Antibody Fv mutants against a Cytophagales PAS domain S-box-containing protein

Target sequence: MSKKNLDRMMCLDVFLMSLSLEERRALQAYIFSSTTSKHILECFDVASLSWQVRLDDNRDRQYLQKIALQMQWQNNLNEILQKPYEALVLTNAERVILWVNKGFETMTGYRTCEVLGKRPSFLQGKNTDPNTRLQFRQKLQEGKNFDLTIVNYRKNGEEYFCRVEIHPLTSPLGQISHYLALEQEI

Starting Fv, heavy and light chains: VH: EVQLLESGGGLVQPGGSLRLSCAASGFTFSNYNMAWVRQAPGKGLEWVSRIRYRDDKTHYADSVKGRFTISRDNSKNTLYLQMNSLRAEDTAVYYCAGTDGAINPDSPKSPNPGFEHWGQGTLVTVSS VL: DIQMTQSPSSLSASVGDRVTITCRASQSVDFLLAWYQQKPGKAPKLLIYKISNLHTGVPSRFSGSGSGTEFSLTISGLQPDDFATYYCQQMYRYTITFGQGTKVEIK

The two are predicted to dock like this:
Amino acid sequence: MSKKNLDRMMCLDVFLMSLSLEERRALQAYIFSSTTSKHILECFDVASLSWQVRLDDNRDRQYLQKIALQMQWQNNLNEILQKPYEALVLTNAERVILWVNKGFETMTGYRTCEVLGKRPSFLQGKNTDPNTRLQFRQKLQEGKNFDLTIVNYRKNGEEYFCRVEIHPLTSPLGQISHYLALEQEI
Amino acid sequence: EVQLLESGGGLVQPGGSLRLSCAASGFTFSNYNMAWVRQAPGKGLEWVSRIRYRDDKTHYADSVKGRFTISRDNSKNTLYLQMNSLRAEDTAVYYCAGTDGAINPDSPKSPNPGFEHWGQGTLVTVSS
Amino acid sequence: DIQMTQSPSSLSASVGDRVTITCRASQSVDFLLAWYQQKPGKAPKLLIYKISNLHTGVPSRFSGSGSGTEFSLTISGLQPDDFATYYCQQMYRYTITFGQGTKVEIK
Repeated sequence: MSKKNLDRMMCLDVFLMSLSLEERRALQAYIFSSTTSKHILECFDVASLSWQVRLDDNRDRQYLQKIALQMQWQNNLNEILQKPYEALVLTNAERVILWVNKGFETMTGYRTCEVLGKRPSFLQGKNTDPNTRLQFRQKLQEGKNFDLTIVNYRKNGEEYFCRVEIHPLTSPLGQISHYLALEQEI
Repeated sequence: EVQLLESGGGLVQPGGSLRLSCAASGFTFSNYNMAWVRQAPGKGLEWVSRIRYRDDKTHYADSVKGRFTISRDNSKNTLYLQMNSLRAEDTAVYYCAGTDGAINPDSPKSPNPGFEHWGQGTLVTVSS
Repeated sequence: DIQMTQSPSSLSASVGDRVTITCRASQSVDFLLAWYQQKPGKAPKLLIYKISNLHTGVPSRFSGSGSGTEFSLTISGLQPDDFATYYCQQMYRYTITFGQGTKVEIK
């Protein structure tokens, strides 16, 4: 099994958590109806299916609310998602990307399956200010909501300004388990 | 080489309407973030509106929101400002301004939160 | 909205002088700050963007500095061409605000 295929399989848990019960049943029926079940685990096929389901902003909010119920985050997700955004990024506490919305793919030019398992810092580059990187790390360690503007790069190499609003999400035990980033291109 | 040329200014009564145009040349217009900035006689600069190159997303100053509409026609290399329900305080020179949003990866240039290029302005006077 | 306050509102200086114009923001604007020069009857001209980066063709006697809420434009060795009005500008989030301007006059 190639490293690429293993990375695609590592995306699957987050993808399955974003589906409704009916969606999981439909995917399961598709898998068991054919000899192509190995191929349904490839990141491209799974990501393409996930992509079409997530094209609607309402669907993004509904899926994050479902994940919030599973994770039992203590934050008010509805209040957070009332804030303006164009792109959404969900990471674990180690800042590994677990999920992105359509707006993120449009903003960055990367497909979901290309970014799952990476850290958002992969978007930084030549003109990303080291002091801004340091401020970002310090703010994350403080464990509170914050926002910063950072220079990022699309897949095609275009530079853009990204205003990132970070919301640490806490488990029932009070520990930060995830980060939700609301992003806007300036 | 880069040129921005505003037109459509003039005298209009309060409550009236006016449409400004800005003809662009010497650059790839569809790659530019474009804006209108105005300056009342003897006063400072005031941003009016902005339109983003990538998706035509628009933003407005609170003083004009609901009355003014920014738009662009990339096939004509033209920026527009539709001004409705005009008031005396809208009297100003209106500048068309822009900056390159689609920075080539090999360029030494980076995106600019300011405005690199400005027209010479067109005067709008709102008086009875 | 973020208020941008420049000081002084005007100053008189001689050729060769060093002048400093300050701009204070009512809240942090990160690095999203620019400076403009405007001469009477003319459109503004971009001088500095991202706090301290000189725009193409701007003489090295212009410099910008600052962070967060406090910013400065410095002209080292004032030239006859530098007598003009200067504006700071921010673009935090989607709103754009200019300072009220600083007129630099010949003494």

Residues are numbered sequentially along each chain. The site is mostly β-strand, with adjoining loops and helix edges. Heavy-chain CDR-H3 lies along target G157 to F161, while CDR-H2 reaches target E86, R154, E158 and E185. The light-chain loops cover target D147, T149, V151, F161, R163, Q184 and I186. All structures and effects on binding come from calculation, not experiment. Each mutant is compared with the baseline, the best design up to that point.

Heavy-chain P111L replaces a CDR-H3 proline that rests against target E159 and F161. Predicted binding is much stronger, and the mutant becomes the baseline. Leucine keeps those contacts, reaches target Y160 and forms a hydrogen bond from its backbone to target E159. The gain probably reflects both wider nonpolar contact and a backbone NH, which proline lacks.

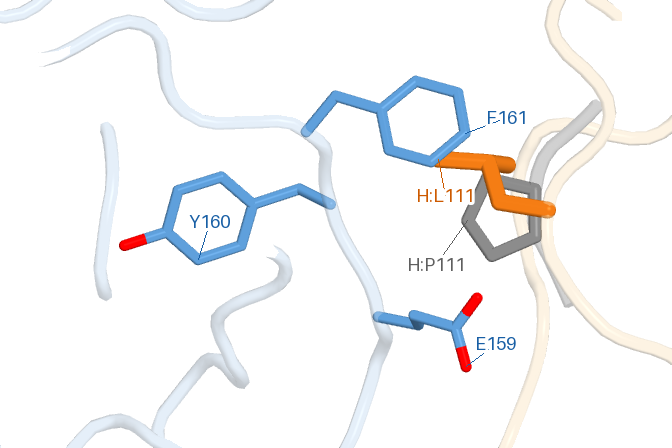
Heavy-chain P111L beside target E159, Y160 and F161, with the old side chain gray, the new one orange and target residues blue. Each close-up shows one of several predicted models, with close polar atoms joined by dashes; a bond that most other predictions lack is treated as absent in the text.

The next mutant is heavy-chain I103Y + light-chain M91W. The isoleucine lies against target E159 and shares a backbone-to-backbone hydrogen bond with it; the methionine, in CDR-L3, contacts target I186. The calculation strongly disfavors the pair, and it is dropped. Tyrosine shifts to target E158 and loses the E159 bond, while tryptophan touches target F161 as well as I186. Heavy-chain P105 also loses its bond to target K126, and light-chain F31 leaves target V151. Either bulky ring could be displacing its neighbors.

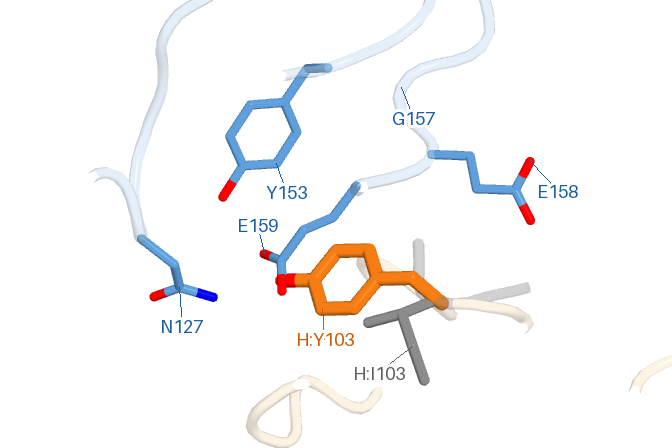
Heavy-chain I103Y with target N127, Y153, G157, E158 and E159.

In heavy-chain P105R + light-chain D30Q, the proline starts against target G157, its backbone bonded to target K126. The CDR-L1 aspartate hydrogen-bonds to the side chain and backbone of target T149. The result is a predicted gain, and both mutations join the baseline. Arginine keeps the proline's contacts, adds target Y153 and pairs its backbone with that of G157. Glutamine retains the T149 backbone bond and extends to target L148. A freed backbone NH and longer side chains plausibly help, but the credit cannot be divided.

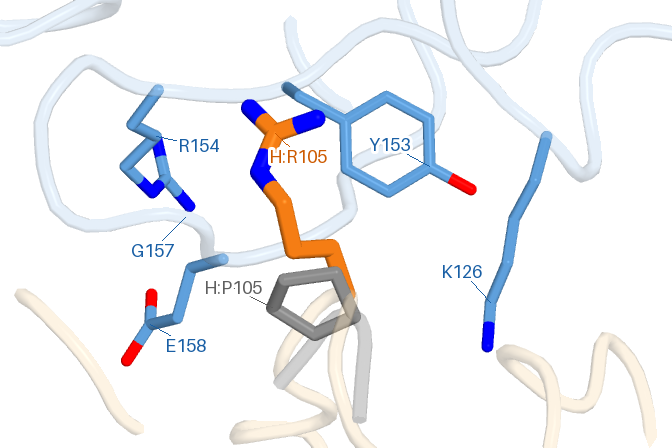
Heavy-chain P105R with target K126, Y153, R154, G157 and E158.

Heavy-chain I103V + L111P shortens the isoleucine backbone-bonded to target E159 and restores proline where leucine spans target E159 to F161. A large predicted loss follows, so the baseline stands. Valine preserves its backbone bond, but proline gives up the other bond to E159 and the Y160 contact. Since P111L alone gives a large predicted gain, its reversal is the likely cause.

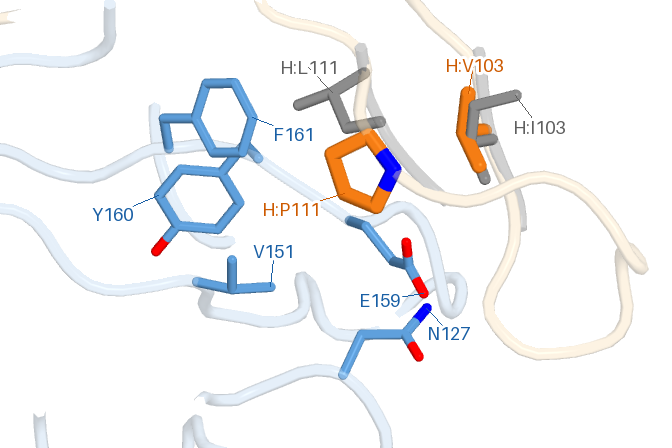
Heavy-chain I103V + L111P with target N127, V151, E159, Y160 and F161.

Light-chain Y92H alters a CDR-L3 tyrosine that hydrogen-bonds to target D147 and T149. Predicted binding is about the same, and the baseline keeps tyrosine. Histidine only grazes target D147, T149 and I186. The contacts do not explain why losing those bonds costs so little.

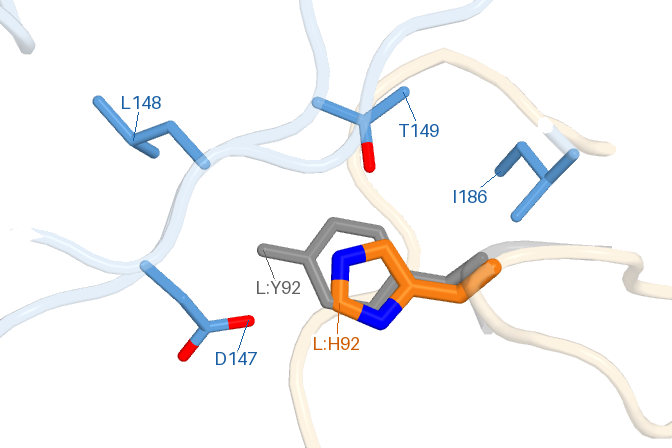
Light-chain Y92H with target D147, L148, T149 and I186.

Heavy-chain I103V + light-chain R93T combines the same shortening near target E159 with removal of an arginine that salt-bridges target D147 and lies against target R163. The calculation shows no clear preference, and neither mutation is kept. Valine again holds the backbone bond, while threonine skims target R163 and I186. Losing an attraction and a like-charge repulsion together may roughly cancel.

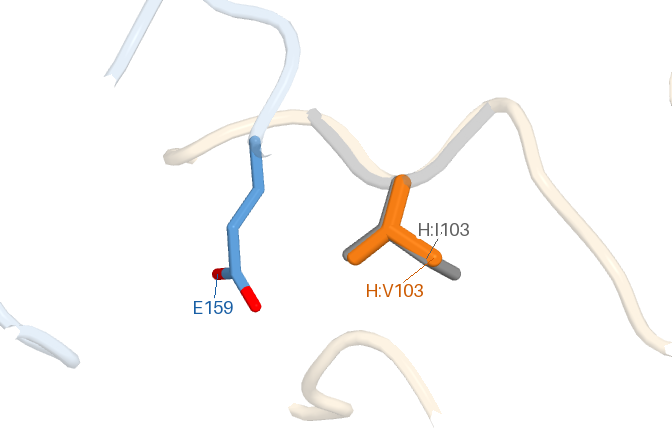
Heavy-chain I103V with target E159.

Heavy-chain D106S + S107D swaps two CDR-H3 neighbors: the aspartate brushes target K126, and the serine bonds to it through the backbone. Predicted binding holds level, leaving the baseline in place. Both contacts persist, which suggests that these side chains contribute little to them.

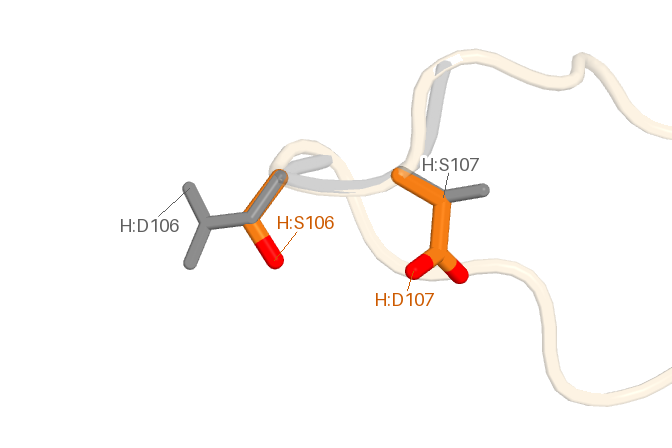
Heavy-chain D106S + S107D, with no target residue near enough to draw.

Heavy-chain A102Y + light-chain Y94N changes an alanine at the fringe of target E158 and a tyrosine resting on target Q184. There is no clear predicted gain or loss, and the pair is set aside. The new tyrosine leans on E158 and the asparagine on target I186. Meanwhile heavy-chain K57 loses its salt bridge to target E86, and heavy-chain N104 its bond to target N156. These changes may offset one another.

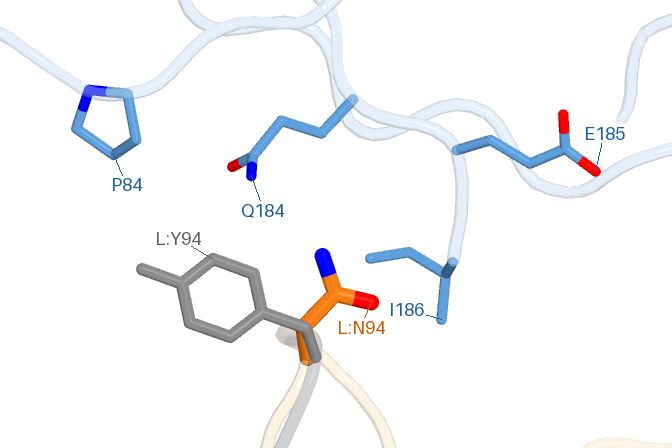
Light-chain Y94N with target P84, Q184, E185 and I186.

Light-chain M91A trims a methionine that now touches both target F161 and I186. The calculation rates it about equal to the baseline, which stays. Alanine makes only faint contact with I186, and light-chain Y94 gains a hydrogen bond to target E86. The methionine's packing appears dispensable, perhaps because several other residues cover F161.

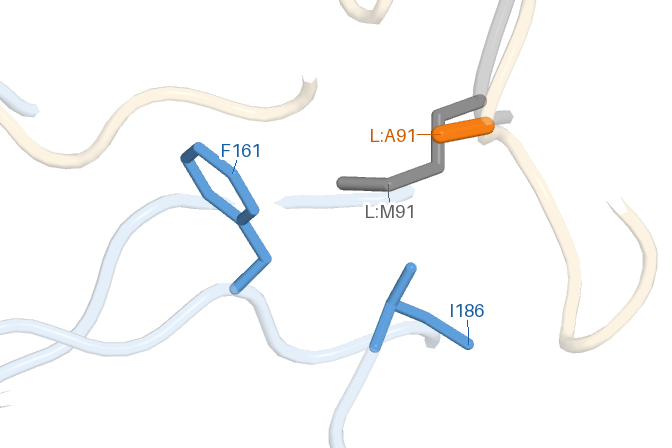
Light-chain M91A with target F161 and I186.

Light-chain Y94V removes the ring lying on target Q184. Predicted binding changes little, and valine is not adopted. It sits loosely near target Q184, E185 and I186, and the salt bridge from heavy-chain K57 to target E86 again disappears. Neither the ring nor that bridge seems essential.

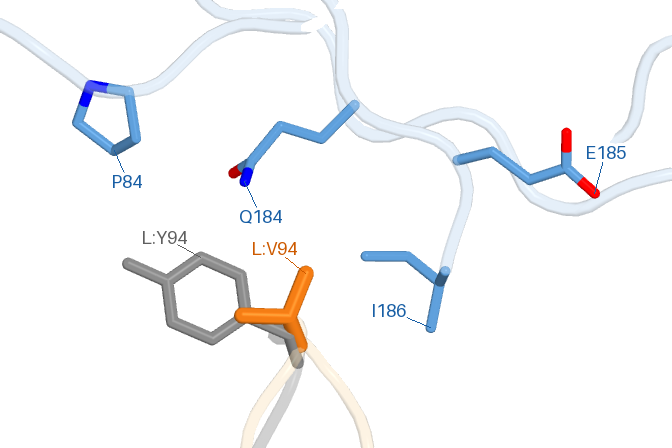
Light-chain Y94V with target P84, Q184, E185 and I186.

Light-chain Y92S puts a small side chain in place of the tyrosine bonded to target D147 and T149. The mutant is neutral in the calculation and is not carried forward. Serine keeps only the bond from its backbone to T149. Together with the histidine result, this suggests that the tyrosine's bonds to D147 add little net stability.

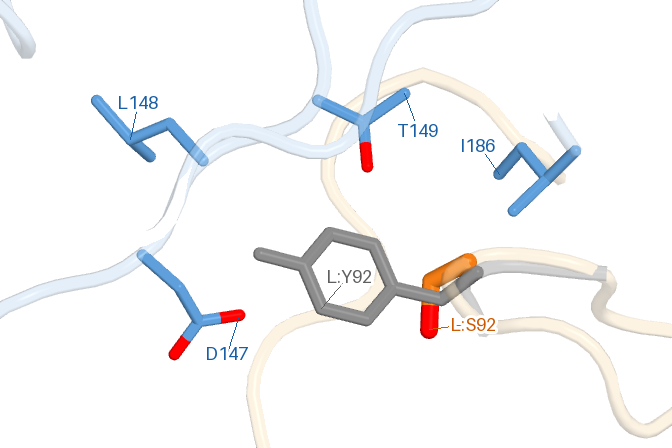
Light-chain Y92S with target D147, L148, T149 and I186.

Heavy-chain G101Q + light-chain F31P replaces a glycine just within reach of target E159 and a CDR-L1 phenylalanine nestled among target T149, V151 and F161. The pair is predicted to diminish binding and is discarded. Glutamine stays marginal, proline merely brushes T149, and light-chain Q30 loses target L148. Uncovering this largely nonpolar patch is a likely cost, although either mutation could also distort its loop.

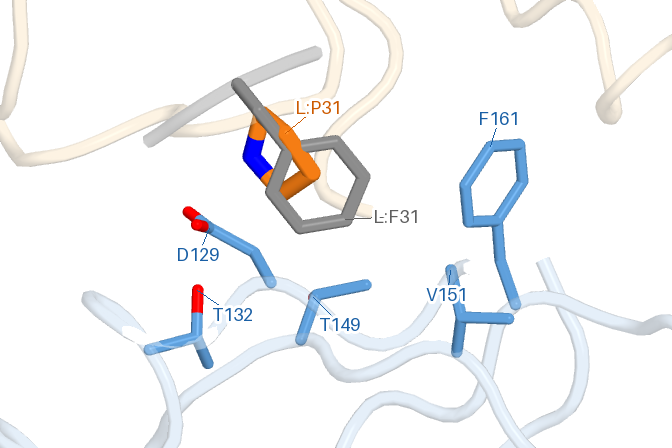
Light-chain F31P with target D129, T132, T149, V151 and F161.

In heavy-chain N112Y + light-chain Q30L, the asparagine has only slight contact with target F161, while the glutamine lies along target L148 and T149 and bonds to the T149 backbone. Predicted binding is much weaker, so both are rejected. Tyrosine gains no real contact, and leucine has no stable one. Light-chain F31 and M91 also lose target V151 and F161, respectively. Leucine's inability to form the side-chain hydrogen bond may matter, but so may the tyrosine's bulk within CDR-H3.

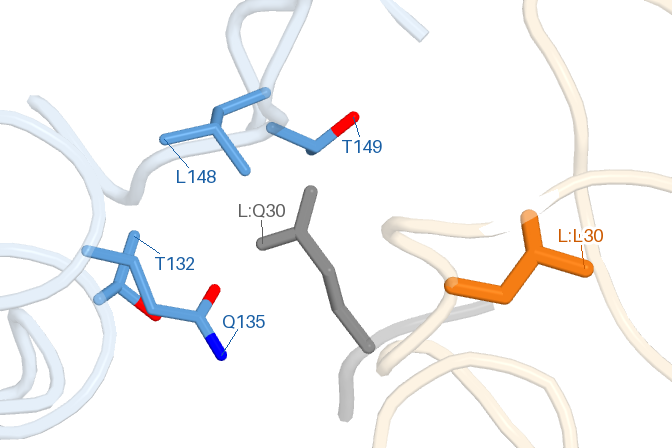
Light-chain Q30L with target T132, Q135, L148 and T149.

Heavy-chain Y53N replaces a CDR-H2 tyrosine hydrogen-bonded to target E158. The predicted effect is negligible, and tyrosine remains. Asparagine makes no lasting contact, but heavy-chain R54 trades target M107 and R154 for a salt bridge with target E185. That rearrangement may compensate.

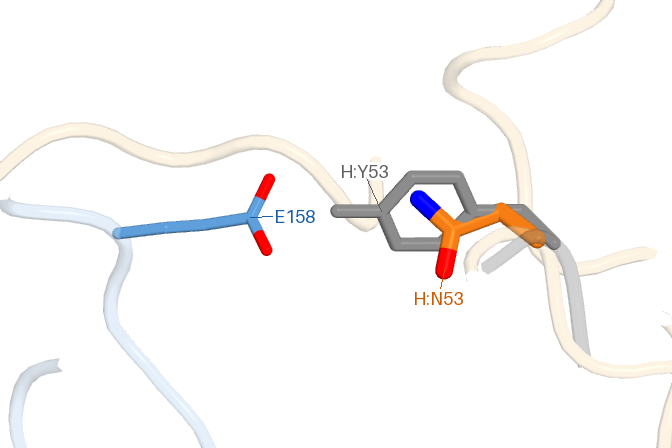
Heavy-chain Y53N with target E158.

Heavy-chain R105K + light-chain L32A changes the arginine contacting target K126, Y153 and G157 and a CDR-L1 leucine set against target T149 and F161. This mutant is disfavored by the calculation and is not kept. Lysine reproduces the arginine's contacts, whereas alanine falls out of contact and light-chain M91 loses F161. Lost packing around the leucine is the likelier cause, though neither mutation is tested alone.

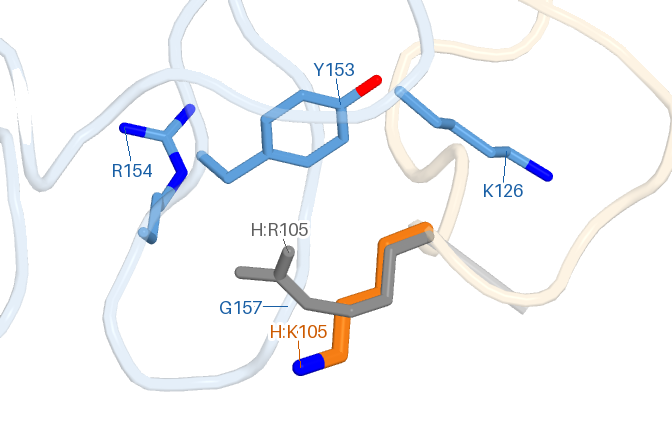
Heavy-chain R105K with target K126, Y153, R154 and G157.

The best design carries heavy-chain P111L + P105R and light-chain D30Q. Its predicted binding is much stronger than that of the starting Fv, and its interface is modelled with confidence.

Final Fv: VH: EVQLLESGGGLVQPGGSLRLSCAASGFTFSNYNMAWVRQAPGKGLEWVSRIRYRDDKTHYADSVKGRFTISRDNSKNTLYLQMNSLRAEDTAVYYCAGTDGAINRDSPKSLNPGFEHWGQGTLVTVSS VL: DIQMTQSPSSLSASVGDRVTITCRASQSVQFLLAWYQQKPGKAPKLLIYKISNLHTGVPSRFSGSGSGTEFSLTISGLQPDDFATYYCQQMYRYTITFGQGTKVEIK

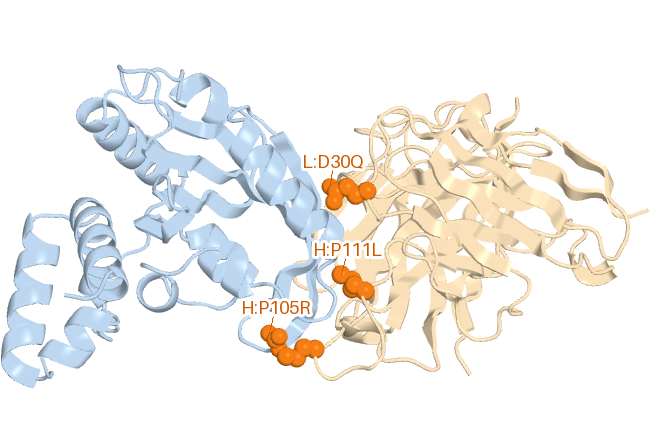
The final complex, with the target pale blue, the Fv pale orange and side chains that differ from the start as orange spheres.

The predictions favor a binder that makes backbone hydrogen bonds along target G157 to E159 and covers the patch around target F161 with nonpolar side chains. The firmest preference is heavy-chain leucine over proline at position 111. Evidence from paired mutations also supports isoleucine or valine at heavy-chain 103 and a long side chain such as arginine at heavy-chain 105, against target Y153. On the light chain, it supports a hydrogen-bonding glutamine at 30 and sizable hydrophobic residues at 31 and 32, over target T149, V151 and F161.

Heavy-chain 53, 102, 106 and 107 and light-chain 91 to 94 accept some substitutions with little predicted change. The calculation argues against proline at heavy-chain 111 and, less certainly, against stripping the CDR-L1 side chains of their contacts or adding large aromatics at heavy-chain 103 and 112 or light-chain 91.